How can a small helical protein cover a greasy patch while also satisfying the charged and polar groups around it? That was the problem posed by this site on a chromo domain-containing protein from the tsetse fly Glossina morsitans morsitans, where helices and neighboring strands present aliphatic and aromatic side chains among acidic and basic ones.

Target sequence: MDNKGGDEKDNKKSMGFDRGLEPSKILGAADFSGELMFIIKWKGCDEVDLVPAKEANIKCPQLVIQFYEKRLICHAPDDDKNTDGNENSAN

Starting minibinder, 75 residues: NKYIRMFEQLVKEAKRKGIDYERAKRIYRIGRRIYRRYERAKKKGSLKGRREARLLKMELESLLQAFAVYLAQNQ

Predicted structure:
Amino acid sequence: MDNKGGDEKDNKKSMGFDRGLEPSKILGAADFSGELMFIIKWKGCDEVDLVPAKEANIKCPQLVIQFYEKRLICHAPDDDKNTDGNENSAN
Amino acid sequence: NKYIRMFEQLVKEAKRKGIDYERAKRIYRIGRRIYRRYERAKKKGSLKGRREARLLKMELESLLQAFAVYLAQNQ
């Protein structure tokens, strides 16, 4: 059985981490057929890719953490943290 | 709940390693918030609720894995 007809991966446009570029940031998360995917922007490239979370968690865990830290700020109730404008330096 | 216990374990690991303990505590709070949203979504019983719960569960698992990897890489 001859299986090489249409499988060409050499100089085609690389996607995800196969680009060999450093990821810049995670723009969003999506449920893609039961798998969590991150939308990743790359340094030096205007394109974004869907990358499996399982891969991103290992290869750029700091960006994954930052993505969720940013979402906490956007989703936090305003009243819980800034009720009267006084800063609470005590833990 | 196993997710909250896993986050607690990661906070203890961060404290023991002396790595980003304050960030670990913030991640714990984020995990608790995602878990509460997951529980509420499960209770809805609708298709939208089940889809939301599935996403939130996967996000909990992703955050746990990413933070565990982060701690391992920063020893």
């Amino acid at each position: 059985m001859d299986n090489k007809g249409g499988d060409e991966k050499d100089n085609k446009k690389s996607m995800g981490f196969d680009r060999g570029l450093e990821p810049s940031k995670i723009l969003g998360a999506a449920d893609f057929s039961g798998e969590l995917m991150f939308i990743i922007k790359w340094k030096g490239c205007d394109e974004v890719d869907l990358v499996p979370a399982k891969e991103a968690n290992i290869k750029c865990p700091q960006l994954v953490i930052q993505f969720y830290e940013k979402r906490l700020i956007c989703h936090a109730p305003d009243d819980d943290k800034n009720t009267d404008g006084n800063e609470n330096s005590a833990n | 709940n196993k997710y909250i216990r896993m986050f607690e374990q990661l906070v203890k690991e961060a404290k023991r390693k002396g790595i980003d303990y304050e960030r670990a505590k913030r991640i714990y709070r984020i995990g608790r918030r995602i878990y509460r949203r997951y529980e509420r979504a499960k209770k809805k019983g609708s298709l939208k609720g089940r889809r939301e719960a599935r996403l939130l569960k996967m996000e909990l698992e992703s955050l746990l894995q990413a933070f565990a990897v982060y701690l391992a890489q920063n020893q």

The binder's second helix lay along target residues Ile65, Tyr68, Glu69 and Leu72, while its third reached from the target's Asp31 and Leu36 across to Asn57 and Pro61. Each step mutated the best binder so far, called the parent. All structures and changes in binding described here were computed, and none was measured.

## Step 1: Arg37Glu

With Arg37Glu in the binder, the complex was predicted to be about as stable as before. Arg37, on the second helix, had sat near the target's Arg71, another positive charge. Glutamate removed that potential repulsion but found no lasting partner, and the mutation was not kept.

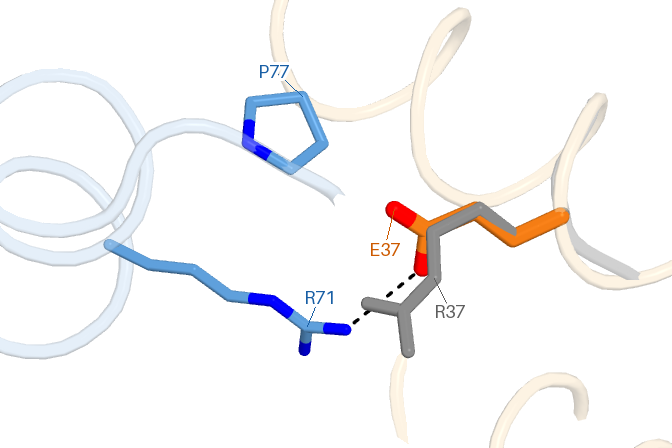
Arg37Glu near target Arg71 and Pro77, with the old side chain in gray, the new one in orange and target residues in blue. The close-ups each come from a single predicted structure, whose polar contacts are dashed; the text follows the consensus of the predictions, so the two can differ.

## Step 2: Val69Asn

Val69Asn seemed to leave predicted affinity where it was. On the third helix, valine had touched the target's Ile58 and Pro61. Asparagine stayed against Pro61 and hydrogen-bonded to the backbone of target Asn57, perhaps an even trade of nonpolar for polar contact. The parent was retained.

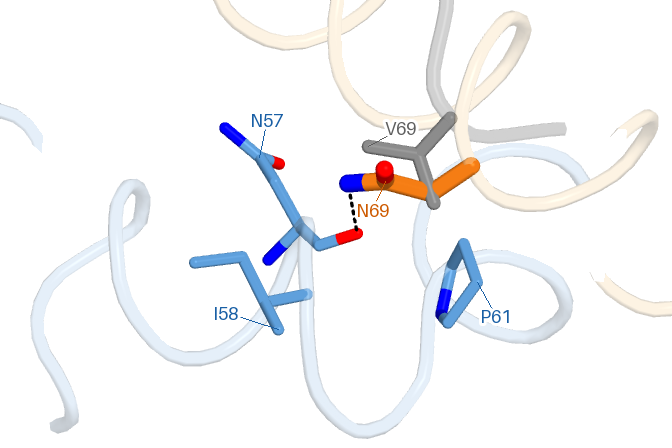
Val69Asn with target Asn57, Ile58 and Pro61.

## Step 3: Leu63His

The Leu63His variant was predicted to be a far weaker binder than the parent and was dropped. Leucine on the third helix had rested against the target's Tyr68, whereas with histidine the binder could not be placed reliably. This spot probably suits a nonpolar side chain better than a polar ring.

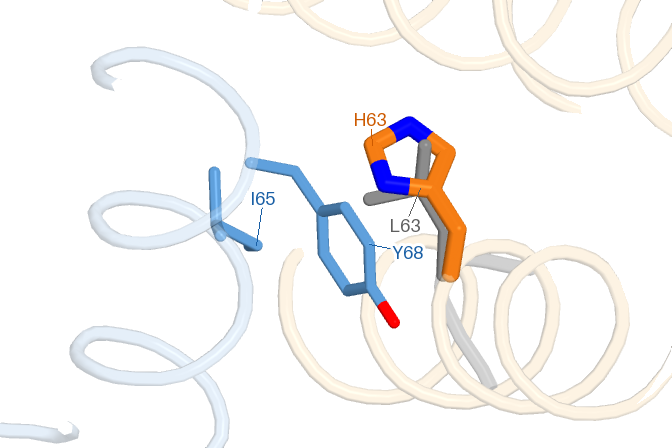
Leu63His laid onto the parent's pose, beside target Ile65 and Tyr68.

## Step 4: Phe67Leu, Val69Phe, Gln73Val

Once the binder acquired Phe67Leu, Val69Phe and Gln73Val, the modelled complex was less stable. Along the third helix, Leu67 only grazed the target's Ile65, which phenylalanine had covered, and Phe69 met the same target residues as valine. Val73 lost glutamine's hydrogen bond to the backbone of target Ile58. Either loss may have mattered, and the set was discarded.

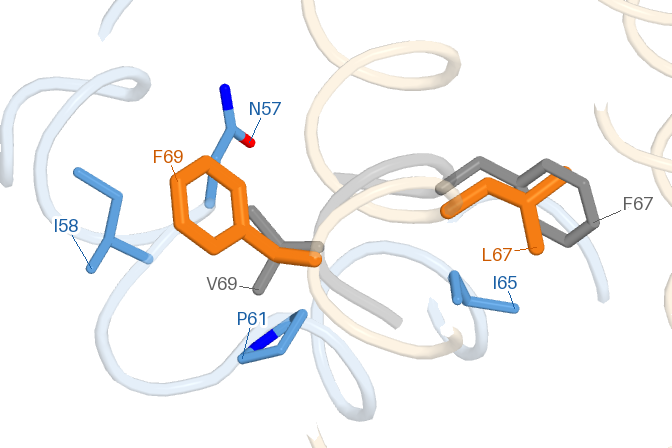
Val69Phe and Phe67Leu with target Asn57, Ile58, Pro61 and Ile65.

## Step 5: Arg23Asn, Ala66Lys, Tyr70Asp

Together, Arg23Asn, Ala66Lys and Tyr70Asp left predicted affinity far lower, with no dependable bound arrangement. In the parent, which was kept, Arg23 formed a salt bridge with target Glu69, Ala66 nestled among target Asn57, Pro61 and Val64, and Tyr70 leaned on target Gln62 and Ile65. Two new charges against largely nonpolar surface and a lost ion pair were plausible causes that could not be separated.

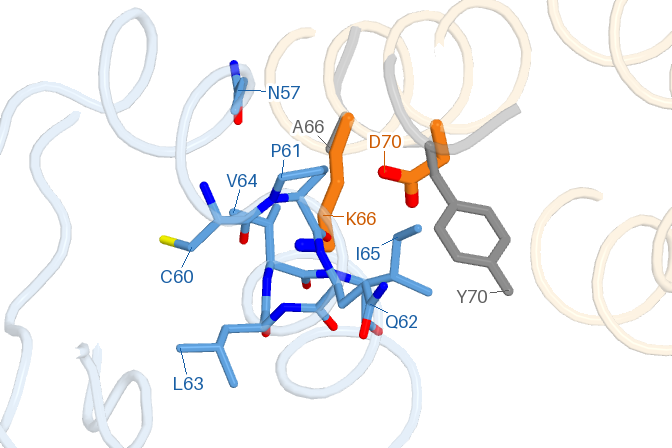
Ala66Lys and Tyr70Asp laid onto the parent's pose, near target Asn57, Pro61, Gln62, Val64 and Ile65.

## Step 6: Ile30Tyr, Arg37Gln, Met58Lys

The variant carrying Ile30Tyr, Arg37Gln and Met58Lys was computed to bind far more weakly and was set aside. Ile30, on the second helix, had spanned target Tyr68, Glu69 and Leu72, but tyrosine kept only Leu72. Met58, on the third, had covered target Asp31, Gly34, Glu35 and Leu36, but lysine engaged only Gly34. Gln37 merely brushed target His75. Reduced packing on both helices probably outweighed new hydrogen bonds, including one from binder Ser62 to target Tyr68.

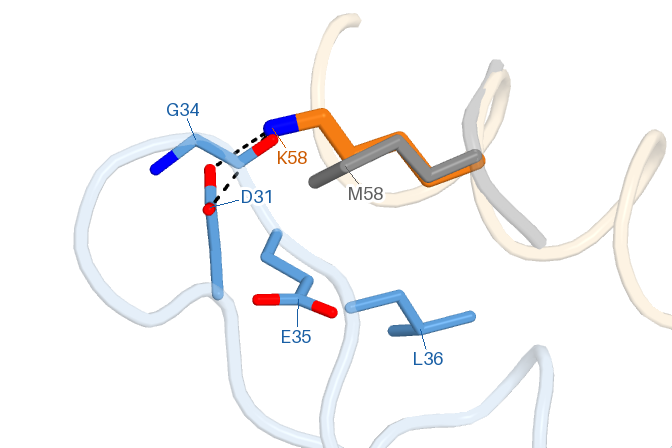
Met58Lys with target Asp31, Gly34, Glu35 and Leu36.

## Step 7: Lys25Ala, Leu63Gln, Gln73Arg

With Lys25Ala, Leu63Gln and Gln73Arg, the complex was expected to be far less stable, so the parent stayed. No trustworthy placement emerged. Binder Lys25 had lacked a regular partner, while Gln73 had bonded to the target's backbone at Ile58. A polar replacement for Leu63 beside target Tyr68 echoed step 3, making it a likely but unproven cause.

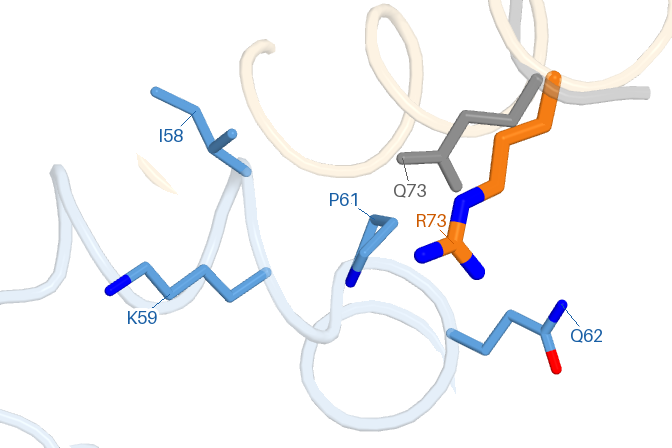
Gln73Arg laid onto the parent's pose, near target Ile58, Lys59, Pro61 and Gln62.

## Step 8: Ile30Ser, Arg33Met, Ser62Lys

Ile30Ser, Arg33Met and Ser62Lys appeared to leave computed affinity far lower and were rejected. The variant's position on the target was uncertain, so only the old contacts offered clues. Binder Ile30 and Arg33 had both met target Leu72, and Ser62 had hydrogen-bonded to target Asn57. Serine may have been too small to replace isoleucine, or lysine too long to replace serine.

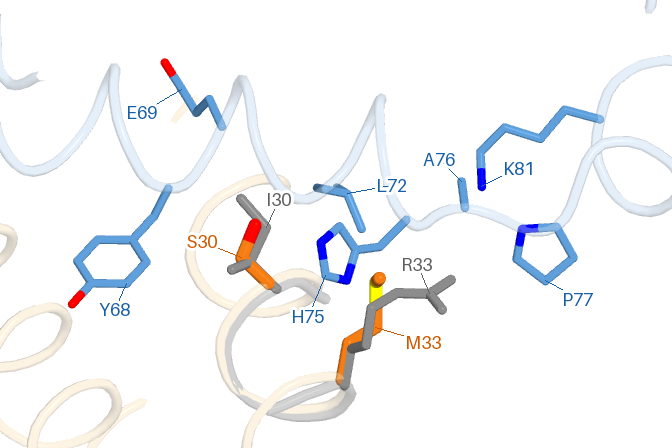
Arg33Met and Ile30Ser laid onto the parent's pose, with target residues including Tyr68, Glu69, Leu72 and His75.

## Step 9: Ile30Met

The Ile30Met variant was a weaker predicted binder than the parent and was not adopted. Methionine still reached target Tyr68, Glu69 and Leu72, and the binder even gained hydrogen bonds to that tyrosine from Ser62 and the Glu59 backbone. The contacts did not explain the loss, though branched isoleucine may fit more snugly than flexible methionine.

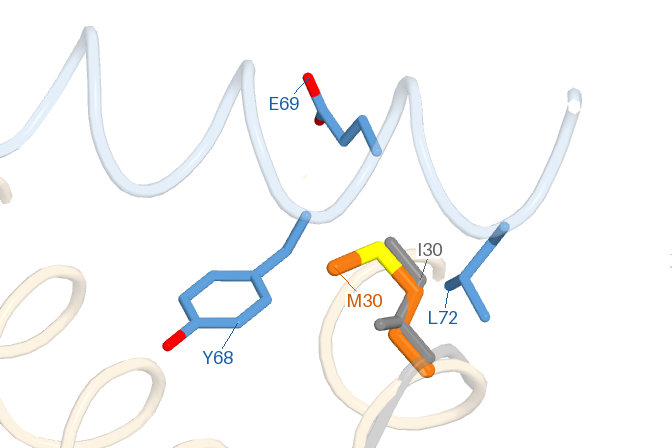
Ile30Met with target Tyr68, Glu69 and Leu72.

## Step 10: Arg23Gln, Ile34Asn, Arg54Met

When the binder took on Arg23Gln, Ile34Asn and Arg54Met, the modelled complex became far less stable. Gln23 held target Glu69 by a hydrogen bond in place of a salt bridge, and Met54 gave up the salt bridge to target Asp31. Asn34 lost touch with target Tyr68, as did binder Ile30. Lost charge pairing and thinner packing could both have contributed, and the parent stood.

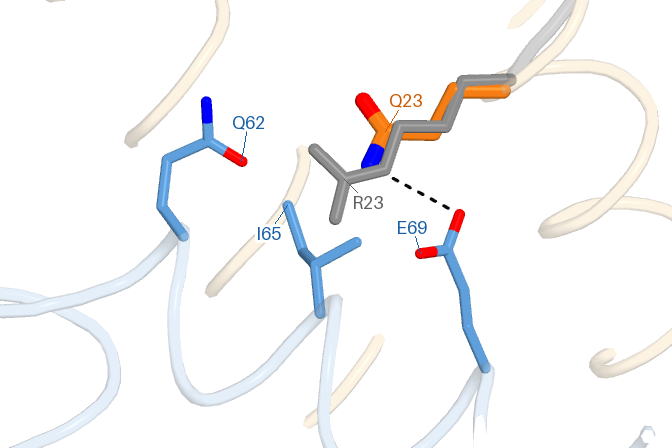
Arg23Gln with target Gln62, Ile65 and Glu69.

## Step 11: Arg33Leu

Arg33Leu left predicted affinity about where it was and was not carried forward. Both side chains lay against the target's Leu72 from the second helix. This suggested that the contact relied on arginine's hydrocarbon stem, which leucine could imitate, more than on its charge.

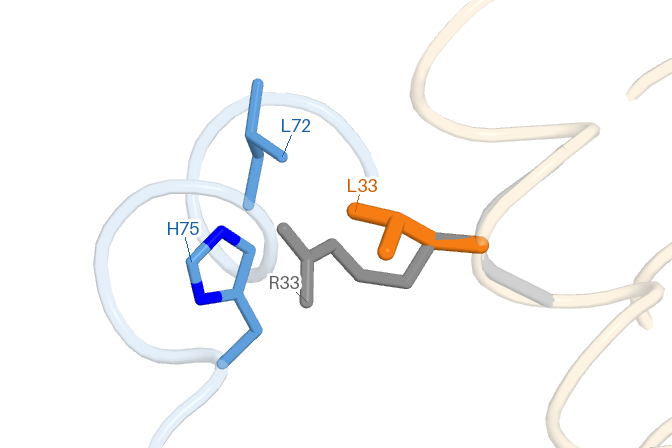
Arg33Leu with target Leu72 and His75.

## Step 12: Lys17Asn, Arg51Leu, Leu55Phe

The variant with Lys17Asn, Arg51Leu and Leu55Phe was predicted to be a stronger binder and became the parent. On the third helix, Leu55 had only skimmed target Ala30, Asp31 and Leu36, whereas the larger phenylalanine settled against all of them and Ala29. Binder positions 17 and 51 made no persistent contact before or after. The ring's fuller coverage of the strands was the likeliest explanation, although it was never tested alone.

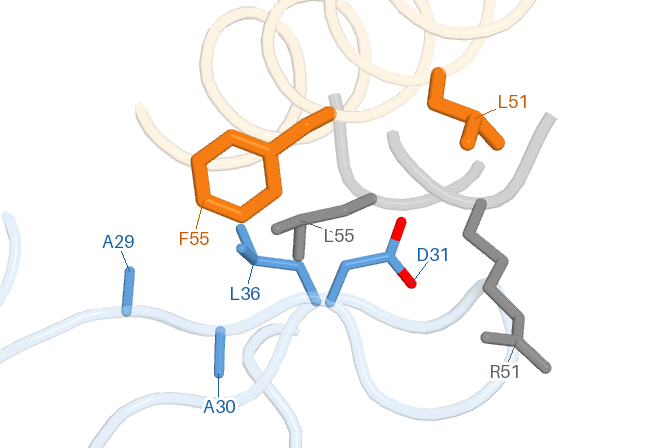
Leu55Phe and Arg51Leu with target Ala29, Ala30, Asp31 and Leu36.

## Step 13: Tyr28Glu

With Tyr28Glu added, the complex was computed to be about as stable as before. Neither side chain at this second-helix position engaged the target consistently, which may be why so different a residue was tolerated. The parent did not change.

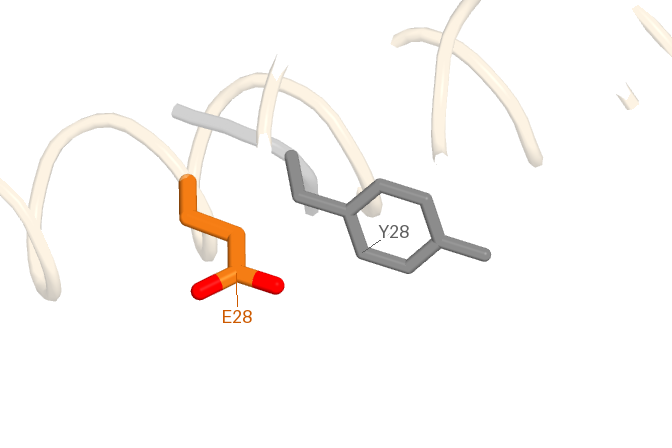
Tyr28Glu, with no target residue near enough to be drawn.

## Step 14: Arg23Met, Ile34Lys, Ser62Val

Arg23Met, Ile34Lys and Ser62Val seemed to lower modelled affinity and were not kept. Met23 touched target Ile65 but lost the salt bridge to Glu69, while Lys34 still lay against target Tyr68. Val62 gained contact with target Leu36, Phe38 and Ala53 and had a backbone hydrogen bond to Asn57, a residue that binder Ala66 no longer touched. The added packing apparently could not offset the other changes.

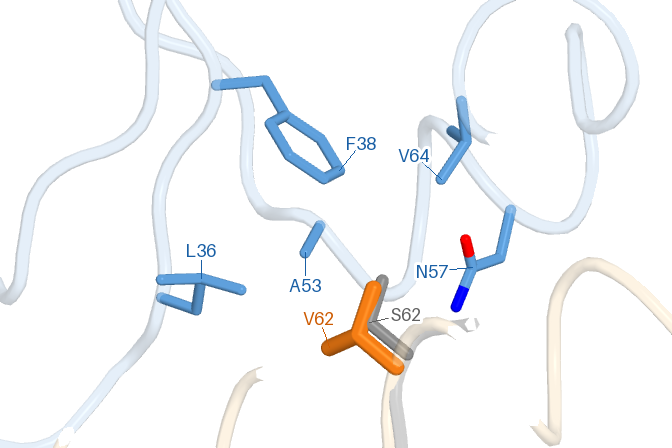
Ser62Val with target Leu36, Phe38, Ala53, Asn57 and Val64.

## Step 15: Ile30Arg, Arg36Asn, Met58Val

The Ile30Arg, Arg36Asn and Met58Val variant was expected to bind far more weakly than the parent, which remained in place. Arg30 retained only target Leu72, Val58 retained only target Leu36, and Asn36 lost a salt bridge to target Asp80. The target's Tyr68 also exchanged its hydrogen bond with binder Glu59 for one with Ser62. As in step 6, shrinking contact at binder positions 30 and 58 was a plausible cause.

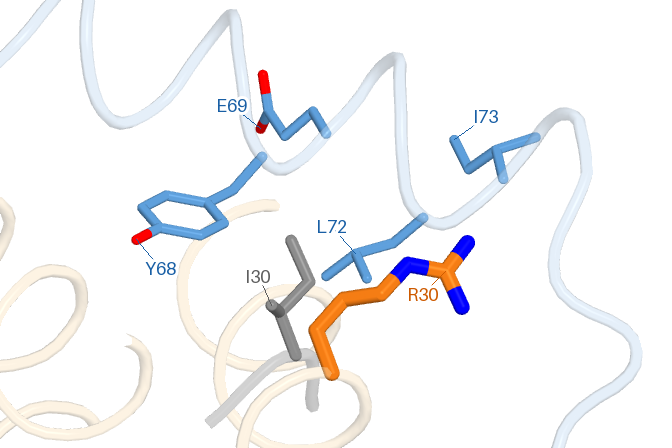
Ile30Arg with target Tyr68, Glu69, Leu72 and Ile73.

## Step 16: Asn1Ser

After the binder acquired Asn1Ser, the complex was predicted to be more stable, and the mutation was kept. This residue sat in a loop at the start of the chain and had no lasting contact with the target in either form, so the contacts did not explain the gain.

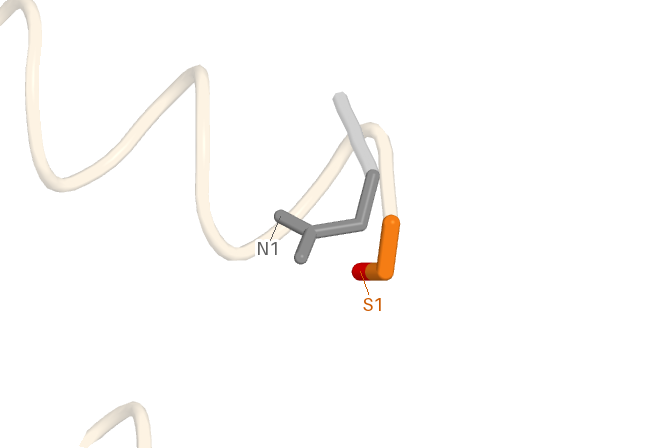
Asn1Ser, with no target residue close enough to be shown.

## The resulting design and what the predictions favor

The best design carried Asn1Ser, Lys17Asn, Arg51Leu and Leu55Phe. It was predicted to bind far better than the starting design, and its interface was modelled with confidence.

Final sequence: SKYIRMFEQLVKEAKRNGIDYERAKRIYRIGRRIYRRYERAKKKGSLKGRLEARFLKMELESLLQAFAVYLAQNQ

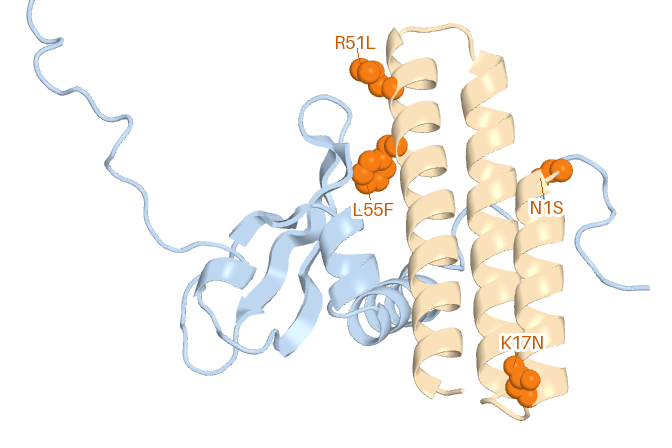
The final complex, with the target in pale blue, the binder in pale orange and side chains that differ from the start as orange spheres.

The predictions favor a nonpolar core of binder Ile30, Ile34 and Leu63 around the target's Tyr68. The evidence was most direct at positions 30 and 63, where methionine and histidine, respectively, each lowered predicted binding alone. Over the target's strands, they favor long or broad nonpolar side chains, binder Met58 and Phe55, and near target Pro61 a small Ala66, although these inferences rest on grouped mutations.

Around that core, the favored design paired binder Arg23 with target Glu69, Arg54 with target Asp31 and Glu59 with target Arg71, while Ser62 and Gln65 hydrogen-bonded to target Asn57. Binder positions 28, 33, 37 and 69 each tolerated a substitution without gain. The predictions argue against putting polar or charged groups into the core, shrinking its coverage, or giving up the salt bridges to the target's Glu69 and Asp31.